The target is guanylate kinase from Capnocytophaga.

Target sequence: MATIGRKGDFGYLNDNLLELQKEKDWLFITEDTSLINKYHFKKYDYYYGLVIKNTKITSAYSIYYYALYKGLKFFVENVIKNDIFILCPLEEAMIFFNDFPKQGYDPIYEIKESEVTDVWEERTPIKGFKFEEEPIVYLKKNGVWLVEH

Starting minibinder: GPQYPPEVVPLPEGGPAIRYDISDLTPEEIQDMVDYYVRKNRRLELVFEDGRWYLDVDRRRHRR

All structures and binding effects described here are computed, and none has been measured.

The first mutant of the binder carries Gly15Ile, Tyr36Lys and Arg63Ile, and is predicted to perform worse against the target than the starting design, which stays the incumbent. Helix residue Tyr36 had lain against target Gly104 and Tyr105 and hydrogen-bonded to the Gln103 backbone, Arg63 had formed a salt bridge with target Glu19, and Gly15 had only grazed target Tyr64. The mutant cannot be placed reliably, so its contacts are unknown. Losing the aromatic ring or the ion pair could each contribute.

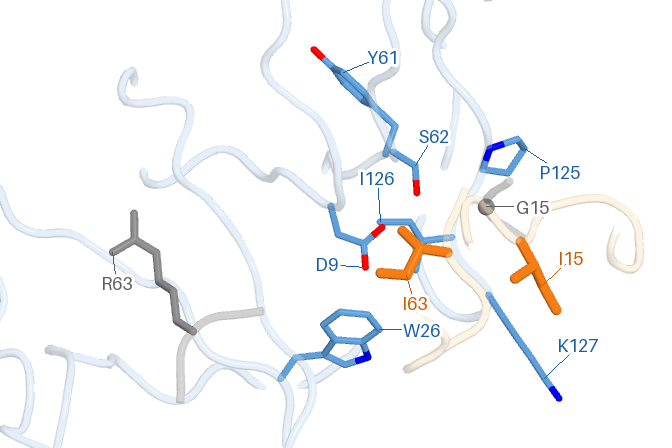
Arg63Ile and Gly15Ile, laid onto the earlier pose near target Asp9, Trp26 and Tyr61, with old side chains gray, new ones orange and target residues blue. Dashes in these pictures mark polar contacts in a single prediction; a bond that most other predictions lack is treated as absent in the text.

After Arg59Tyr and Arg63Asn, the binder is predicted to bind tighter, and this mutant becomes the incumbent. The pose shifts. Loop residue 59 trades its contact with target Phe75 for Cys88, Ile108 and Asp106, hydrogen-bonding to the last, while Asn63 makes no lasting contact. Binder Val8 reaches target Glu91 and binder Tyr36 reaches target Asp106, although binder Tyr20 and Arg42 lose their bonds to that aspartate. A ring with a hydroxyl plausibly suits this partly polar patch, but the two substitutions share the credit.

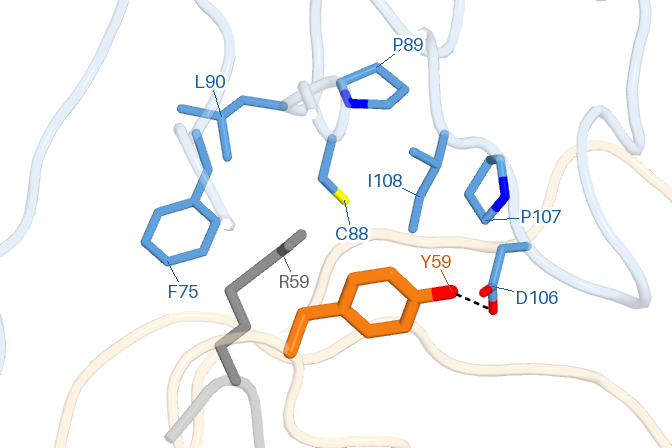
Arg59Tyr among target Phe75, Cys88, Asp106 and Ile108.

Pro5Ile with Pro12Ala sharply weakens predicted binding, and both are dropped. Pro5 had rested against target Met94, whereas Pro12 had no persistent contact, and the mutant finds no dependable placement. Isoleucine is also nonpolar, so the cost may lie in shape or in the backbone stiffness that prolines give these loops.

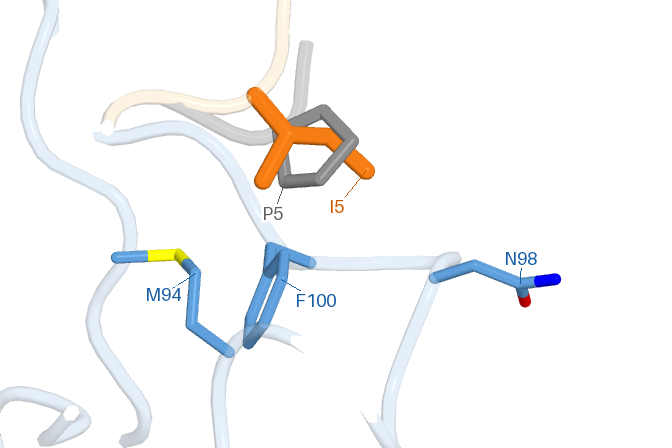
Pro5Ile beside target Met94, Asn98 and Phe100.

The Met33Asn, Tyr36Glu, Arg42Gln mutant is set against the incumbent, and its computed binding is far inferior. Met33 and Tyr36 had covered target Tyr105 from the binder's helix, Tyr36 had also hydrogen-bonded to target Gln103 and Asp106, and Arg42 had paired with target Glu77. No trustworthy complex emerges. The substitutions remove nonpolar surface, cancel a positive charge and probably put an acid near target Asp106, all plausible penalties.

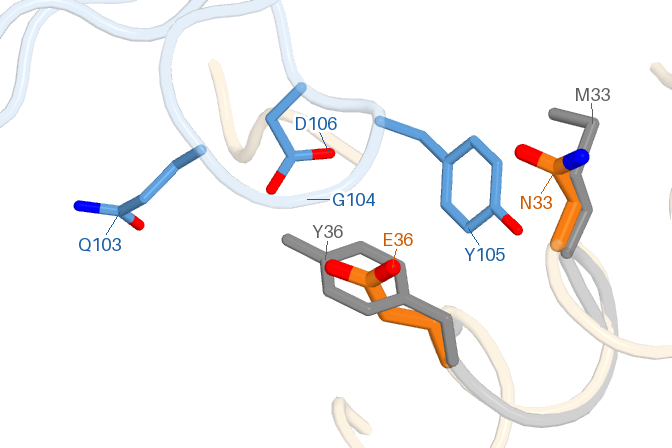
Tyr36Glu and Met33Asn, laid onto the earlier pose along target Gln103, Gly104, Tyr105 and Asp106.

Against the target, the Tyr4Leu, Val8Ala mutant is predicted to perform far worse than the incumbent. Loop residue Tyr4 had touched target Phe100 and Pro101 and hydrogen-bonded to the Tyr105 backbone. Val8, on the first strand, had nestled against target Leu90, Glu91 and Met94. The new binding mode is unresolved. Leucine has no hydroxyl and alanine offers less hydrophobic surface, but their effects cannot be separated.

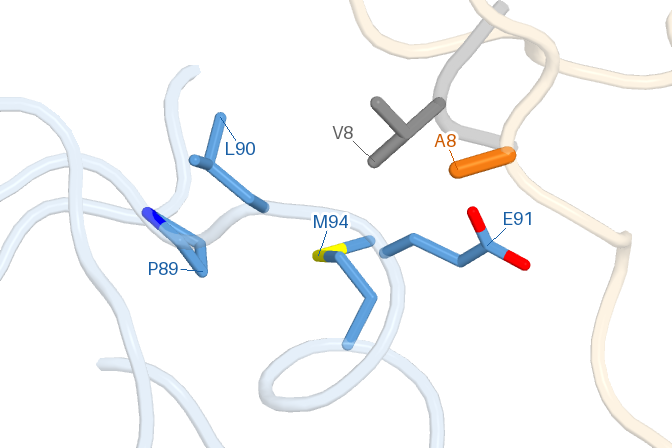
Val8Ala next to target Pro89, Leu90, Glu91 and Met94.

After Pro6Thr and His62Phe, the binder is expected to bind much more loosely, and the incumbent stands. Pro6 had leaned on target Met94, His62 had no regular partner, and the mutant's position is uncertain. Threonine is more polar and flexible than proline and may suit the methionine less well, though the phenylalanine could also be responsible.

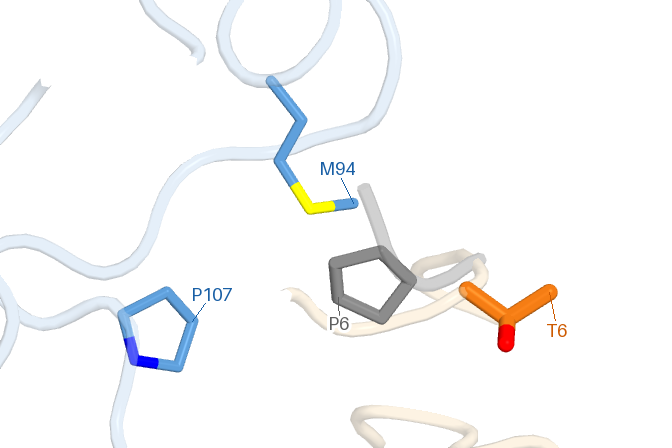
Pro6Thr near target Met94 and Pro107.

Tyr4Lys with Pro16Glu greatly strengthens predicted binding, giving a new incumbent in a shifted pose. Lys4 keeps none of the tyrosine's contacts. On the second strand, Glu16 retains the proline's contact with target Leu90 and adds packing and a hydrogen bond with target Tyr66, despite the like charge of target Glu122 nearby. Binder Val8 gains a backbone hydrogen bond to target Glu91, and binder Arg42 returns to target Asp106, while binder Glu7 now sits close to that same Glu91. Glutamate, whose carbon stem can pack while its tip accepts a hydrogen bond, is the likelier source of the gain, but it is not tested alone.

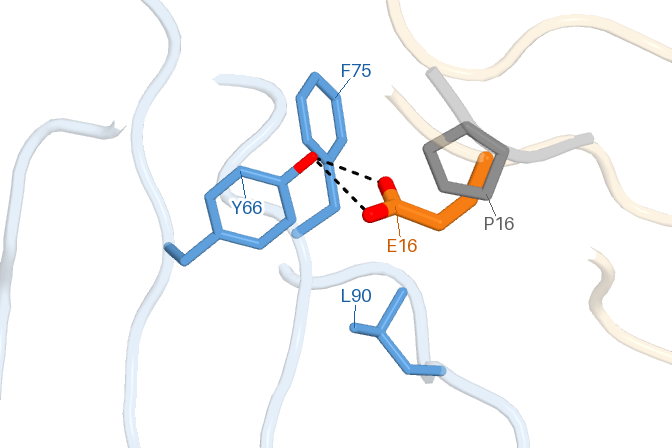
Pro16Glu with target Tyr66, Phe75 and Leu90.

The Gly1Met, Asp32Glu, Arg61His mutant is compared with the incumbent, and its modelled binding is about the same, so it is not kept. Met1 newly touches target Tyr105, and residue 32 only brushes that ring in either form. His61 gives up the arginine's salt bridge to target Asp9, while binder Arg60 gains one to target Glu122. These gains and losses may simply cancel.

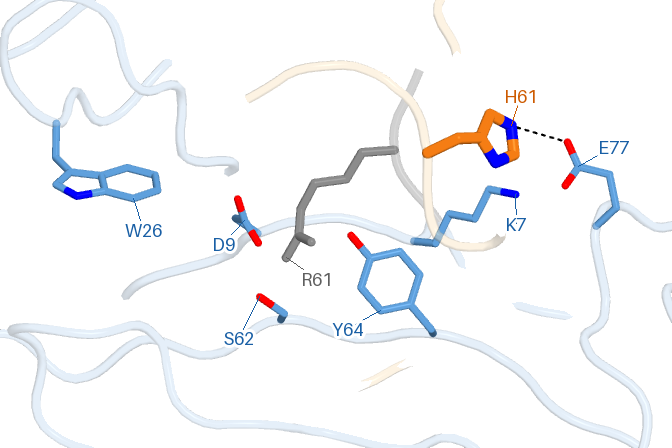
Arg61His near target Lys7, Asp9 and Glu77.

Against the target, the Gly1Met, Lys4Tyr mutant is computed to perform worse than the incumbent. Met1 finds no lasting partner this time. Tyr4 reaches target Lys102, but without its earlier hydrogen bond to the target's Tyr105 backbone. Binder Val8 loses its bond to target Glu91, and binder Arg64 its salt bridge to target Glu19. Those losses may outweigh the added packing, though the contacts leave the cause unclear.

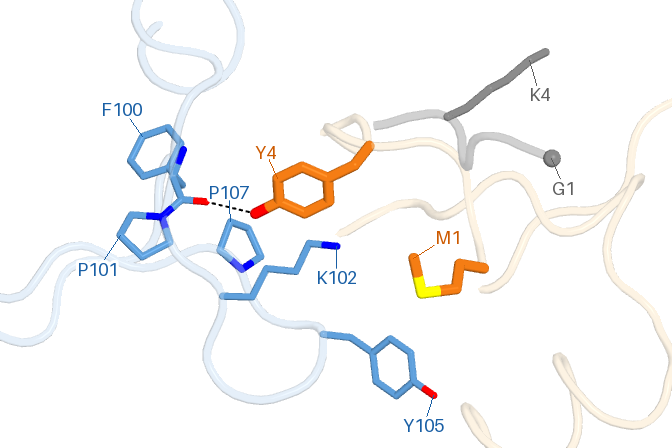
Lys4Tyr and Gly1Met near target Lys102, Tyr105 and Pro107, with the old binder laid onto the new pose.

After Gly1Met and Val8Pro, the binder is predicted to bind far more loosely, and neither is adopted. Gly1 had no stable contact, whereas Val8 had lain against target Leu90 and Glu91 and bonded to the latter through its backbone. The mutant has no reliable pose. Proline lacks a backbone NH and tends to distort strands, which makes it the main suspect.

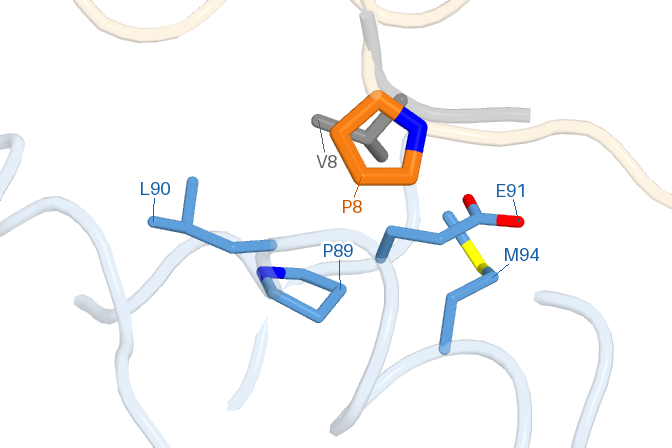
Val8Pro, laid onto the earlier pose beside target Leu90, Glu91 and Met94.

Val8Pro, Asp32Glu and Arg61His together weaken predicted binding by a wide margin. The pose shifts, and Pro8 leaves target Leu90 and Glu91 for Met94 and Pro107, without the backbone hydrogen bond. Glu32 still skims target Tyr105, His61 swaps the salt bridge to target Asp9 for a backbone bond with target Tyr64, and binder Arg60 loses its hydrogen bond to target Tyr66. Since Asp32Glu and Arg61His appeared in a neutral mutant, the evidence again points to the proline.

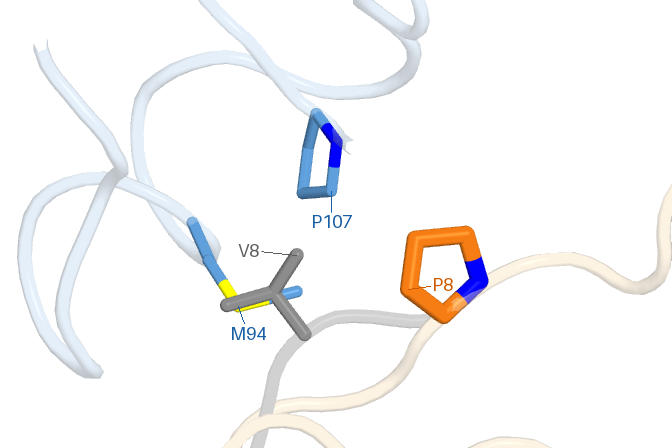
Val8Pro near target Met94 and Pro107, with the old binder laid onto the new pose.

Set against the incumbent, the Lys40Arg, Tyr59Leu, Arg60Met mutant shows far inferior computed binding. Leu59 keeps target Phe75 and Cys88 but loses Leu90 and Pro89, including the tyrosine's hydrogen bond to the Pro89 backbone. Met60 still lies among target Tyr64, Tyr66 and Phe75 but no longer hydrogen-bonds to Tyr66. Residue 40 loses only a faint contact with target Asp106. Binder Val8 and Glu16 also lose their hydrogen bonds. Nonpolar packing alone seems insufficient for this loop.

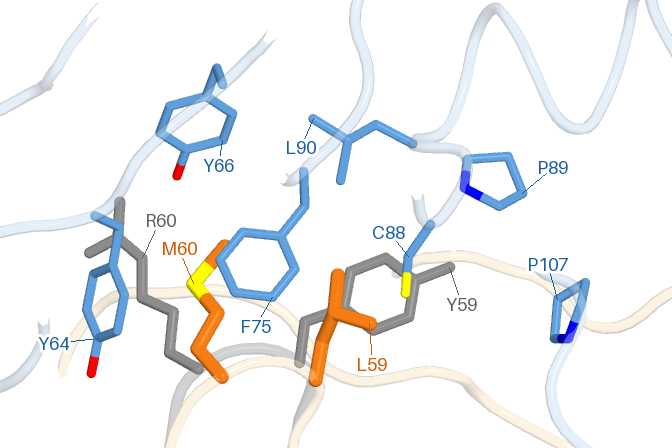
Arg60Met and Tyr59Leu among target Tyr64, Tyr66, Phe75, Cys88 and Pro89.

Against the target, the Lys4Tyr, Glu7Lys, Tyr59Arg mutant is predicted to perform better than the incumbent, and replaces it. Tyr4 now lies against target Lys102 and Pro107 and hydrogen-bonds to the Tyr105 backbone. Lys7 hardly meets target Glu91, but the clash of like charges is gone. Arg59 keeps the tyrosine's contacts with target Phe75 and Cys88 and its bond to the Pro89 backbone. Binder Pro5 and Pro6 settle onto target Met94 and Pro107 respectively, and binder Tyr20 bonds to target Asp106. Relief of repulsion may help, although no substitution is isolated. Lys4Tyr earlier belonged to a weaker mutant, so its value probably depends on context.

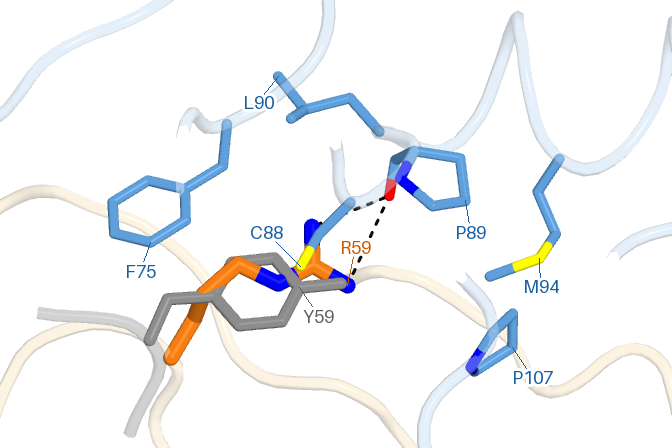
Tyr59Arg beside target Phe75, Cys88, Pro89 and Leu90.

After Tyr4Pro and Arg60Lys, the binder is expected to bind much more loosely, and the incumbent is retained. Proline cannot reproduce the reach of Tyr4 toward target Lys102 and Tyr105. Arg60 had lain among target Tyr64, Tyr66 and Phe75, hydrogen-bonding to Tyr66 and pairing with Glu122. The mutant is not placed with any certainty. Lysine preserves the charge but lacks the flat guanidinium group that suits aromatic neighbours, so either change could matter.

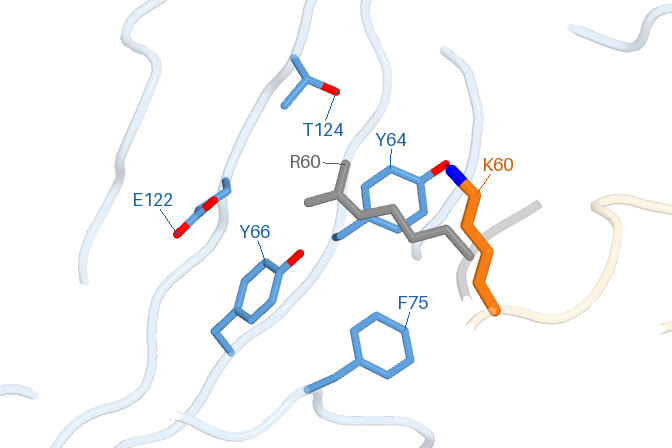
Arg60Lys near target Tyr64, Tyr66, Phe75 and Glu122.

Tyr36Trp with Arg64Trp leaves predicted binding essentially unchanged, and neither is carried forward. Trp36 covers target Gly104 and Tyr105 as the tyrosine did, suggesting that either aromatic ring serves. Residue 64 stays peripheral, exchanging a glancing contact with target Lys22 for similar ones with Gln21, Glu23 and Tyr47. Binder Arg60 loses its bonds to target Tyr66 and Glu122 with no evident net cost, so these may not be indispensable.

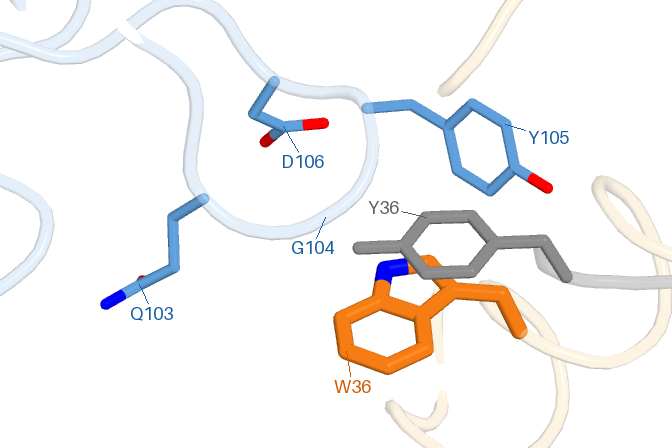
Tyr36Trp against target Gln103, Gly104, Tyr105 and Asp106.

The Pro2Phe, Tyr4Trp, Tyr20Lys mutant is weighed against the incumbent, and its modelled binding is far inferior. All three original residues had engaged target Tyr105: Pro2 by packing, Tyr4 by a hydrogen bond to its backbone, and Tyr20, on the second strand, by both, with a further bond to target Asp106. No credible pose results. Removing two hydroxyls while adding bulk probably spoils the fit around this loop.

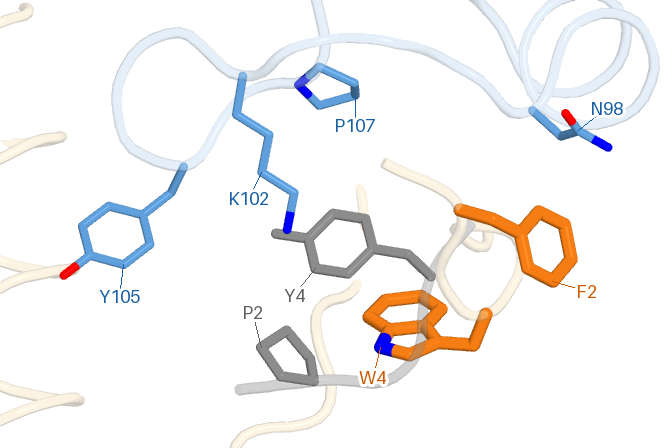
Tyr4Trp and Pro2Phe near target Lys102, Tyr105 and Pro107.

Against the target, the Gly15Ala, Arg59Phe mutant is computed to perform far worse than the incumbent. Gly15 had just grazed target Tyr66, and Arg59 had met target Phe75 and Cys88 and bonded to the Pro89 backbone. The new contacts cannot be established. Like leucine, and unlike tyrosine or arginine, phenylalanine has no side-chain hydrogen-bond donor, which may explain the loss. However, both mutants that replace Gly15 also fare worse, so that position may need a glycine.

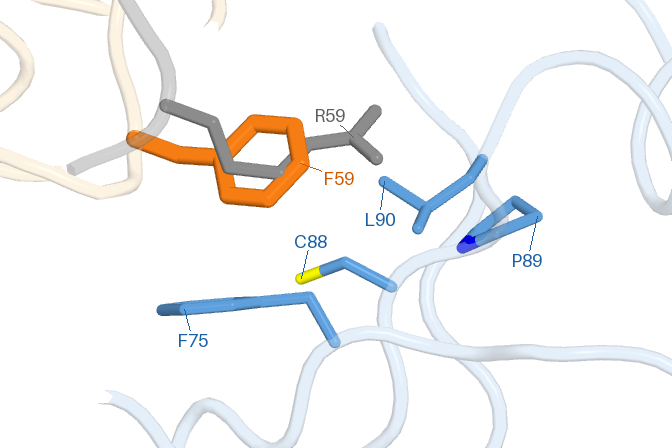
Arg59Phe beside target Phe75, Cys88, Pro89 and Leu90.

After Lys7Val and Tyr20Phe, the binder is predicted to bind much more loosely, and both are discarded. Val7 loses the lysine's marginal contact with target Glu91. Phe20 still rests on target Tyr105 but forms neither hydrogen bond, to that residue's backbone or to Asp106. Binder Val8 and Glu16 also lose their bonds to target Glu91 and Tyr66 respectively. The missing hydroxyl is the most direct explanation, though the valine may contribute.

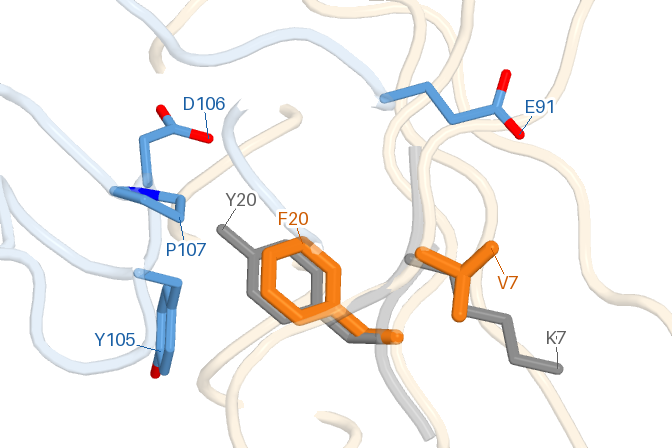
Tyr20Phe and Lys7Val with target Glu91, Tyr105, Asp106 and Pro107.

The best design overall is the incumbent produced by Lys4Tyr, Glu7Lys and Tyr59Arg. Positions 4 and 59 have returned to their original residues, leaving Glu7Lys, Pro16Glu and Arg63Asn as the net changes. It is predicted to bind far better than the starting design, with a confidently modelled interface.

Final sequence: GPQYPPKVVPLPEGGEAIRYDISDLTPEEIQDMVDYYVRKNRRLELVFEDGRWYLDVDRRRHNR

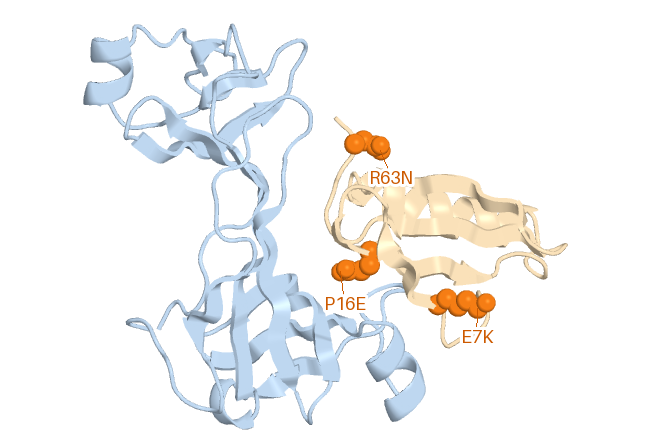
The whole final complex, with the target pale blue, the binder pale orange and side chains that differ from the start as orange spheres.

The predictions favor a binder that surrounds the target loop from Gly104 to Pro107. Binder Pro2, Ile18, Met33 and an aromatic residue at 36 supply nonpolar cover, while Tyr20 and Tyr37 add hydrogen bonds and Arg42 pairs with target Asp106. Tyr4 joins them in the final pose, though lysine there was compatible with a large predicted gain.

Along target Leu90, Glu91 and Met94, the models favor binder Pro5 and Pro6, a valine at 8 with its backbone free to hydrogen-bond, and lysine at 7, where glutamate faced a like charge. Near target Tyr66, Phe75 and Pro89, they favor side chains that both pack and hydrogen-bond: glutamate at 16, arginine or tyrosine at 59, and arginine at 60. Binder positions 1, 32 and 61 to 64 contribute little to the final interface.

The predictions argue against proline at 8, purely nonpolar residues at 59 and 60, losing the hydroxyl at 20, charged residues at 36, and replacing Gly15 or the prolines at 5 and 6. Because every mutant combines substitutions, each of these preferences remains an inference.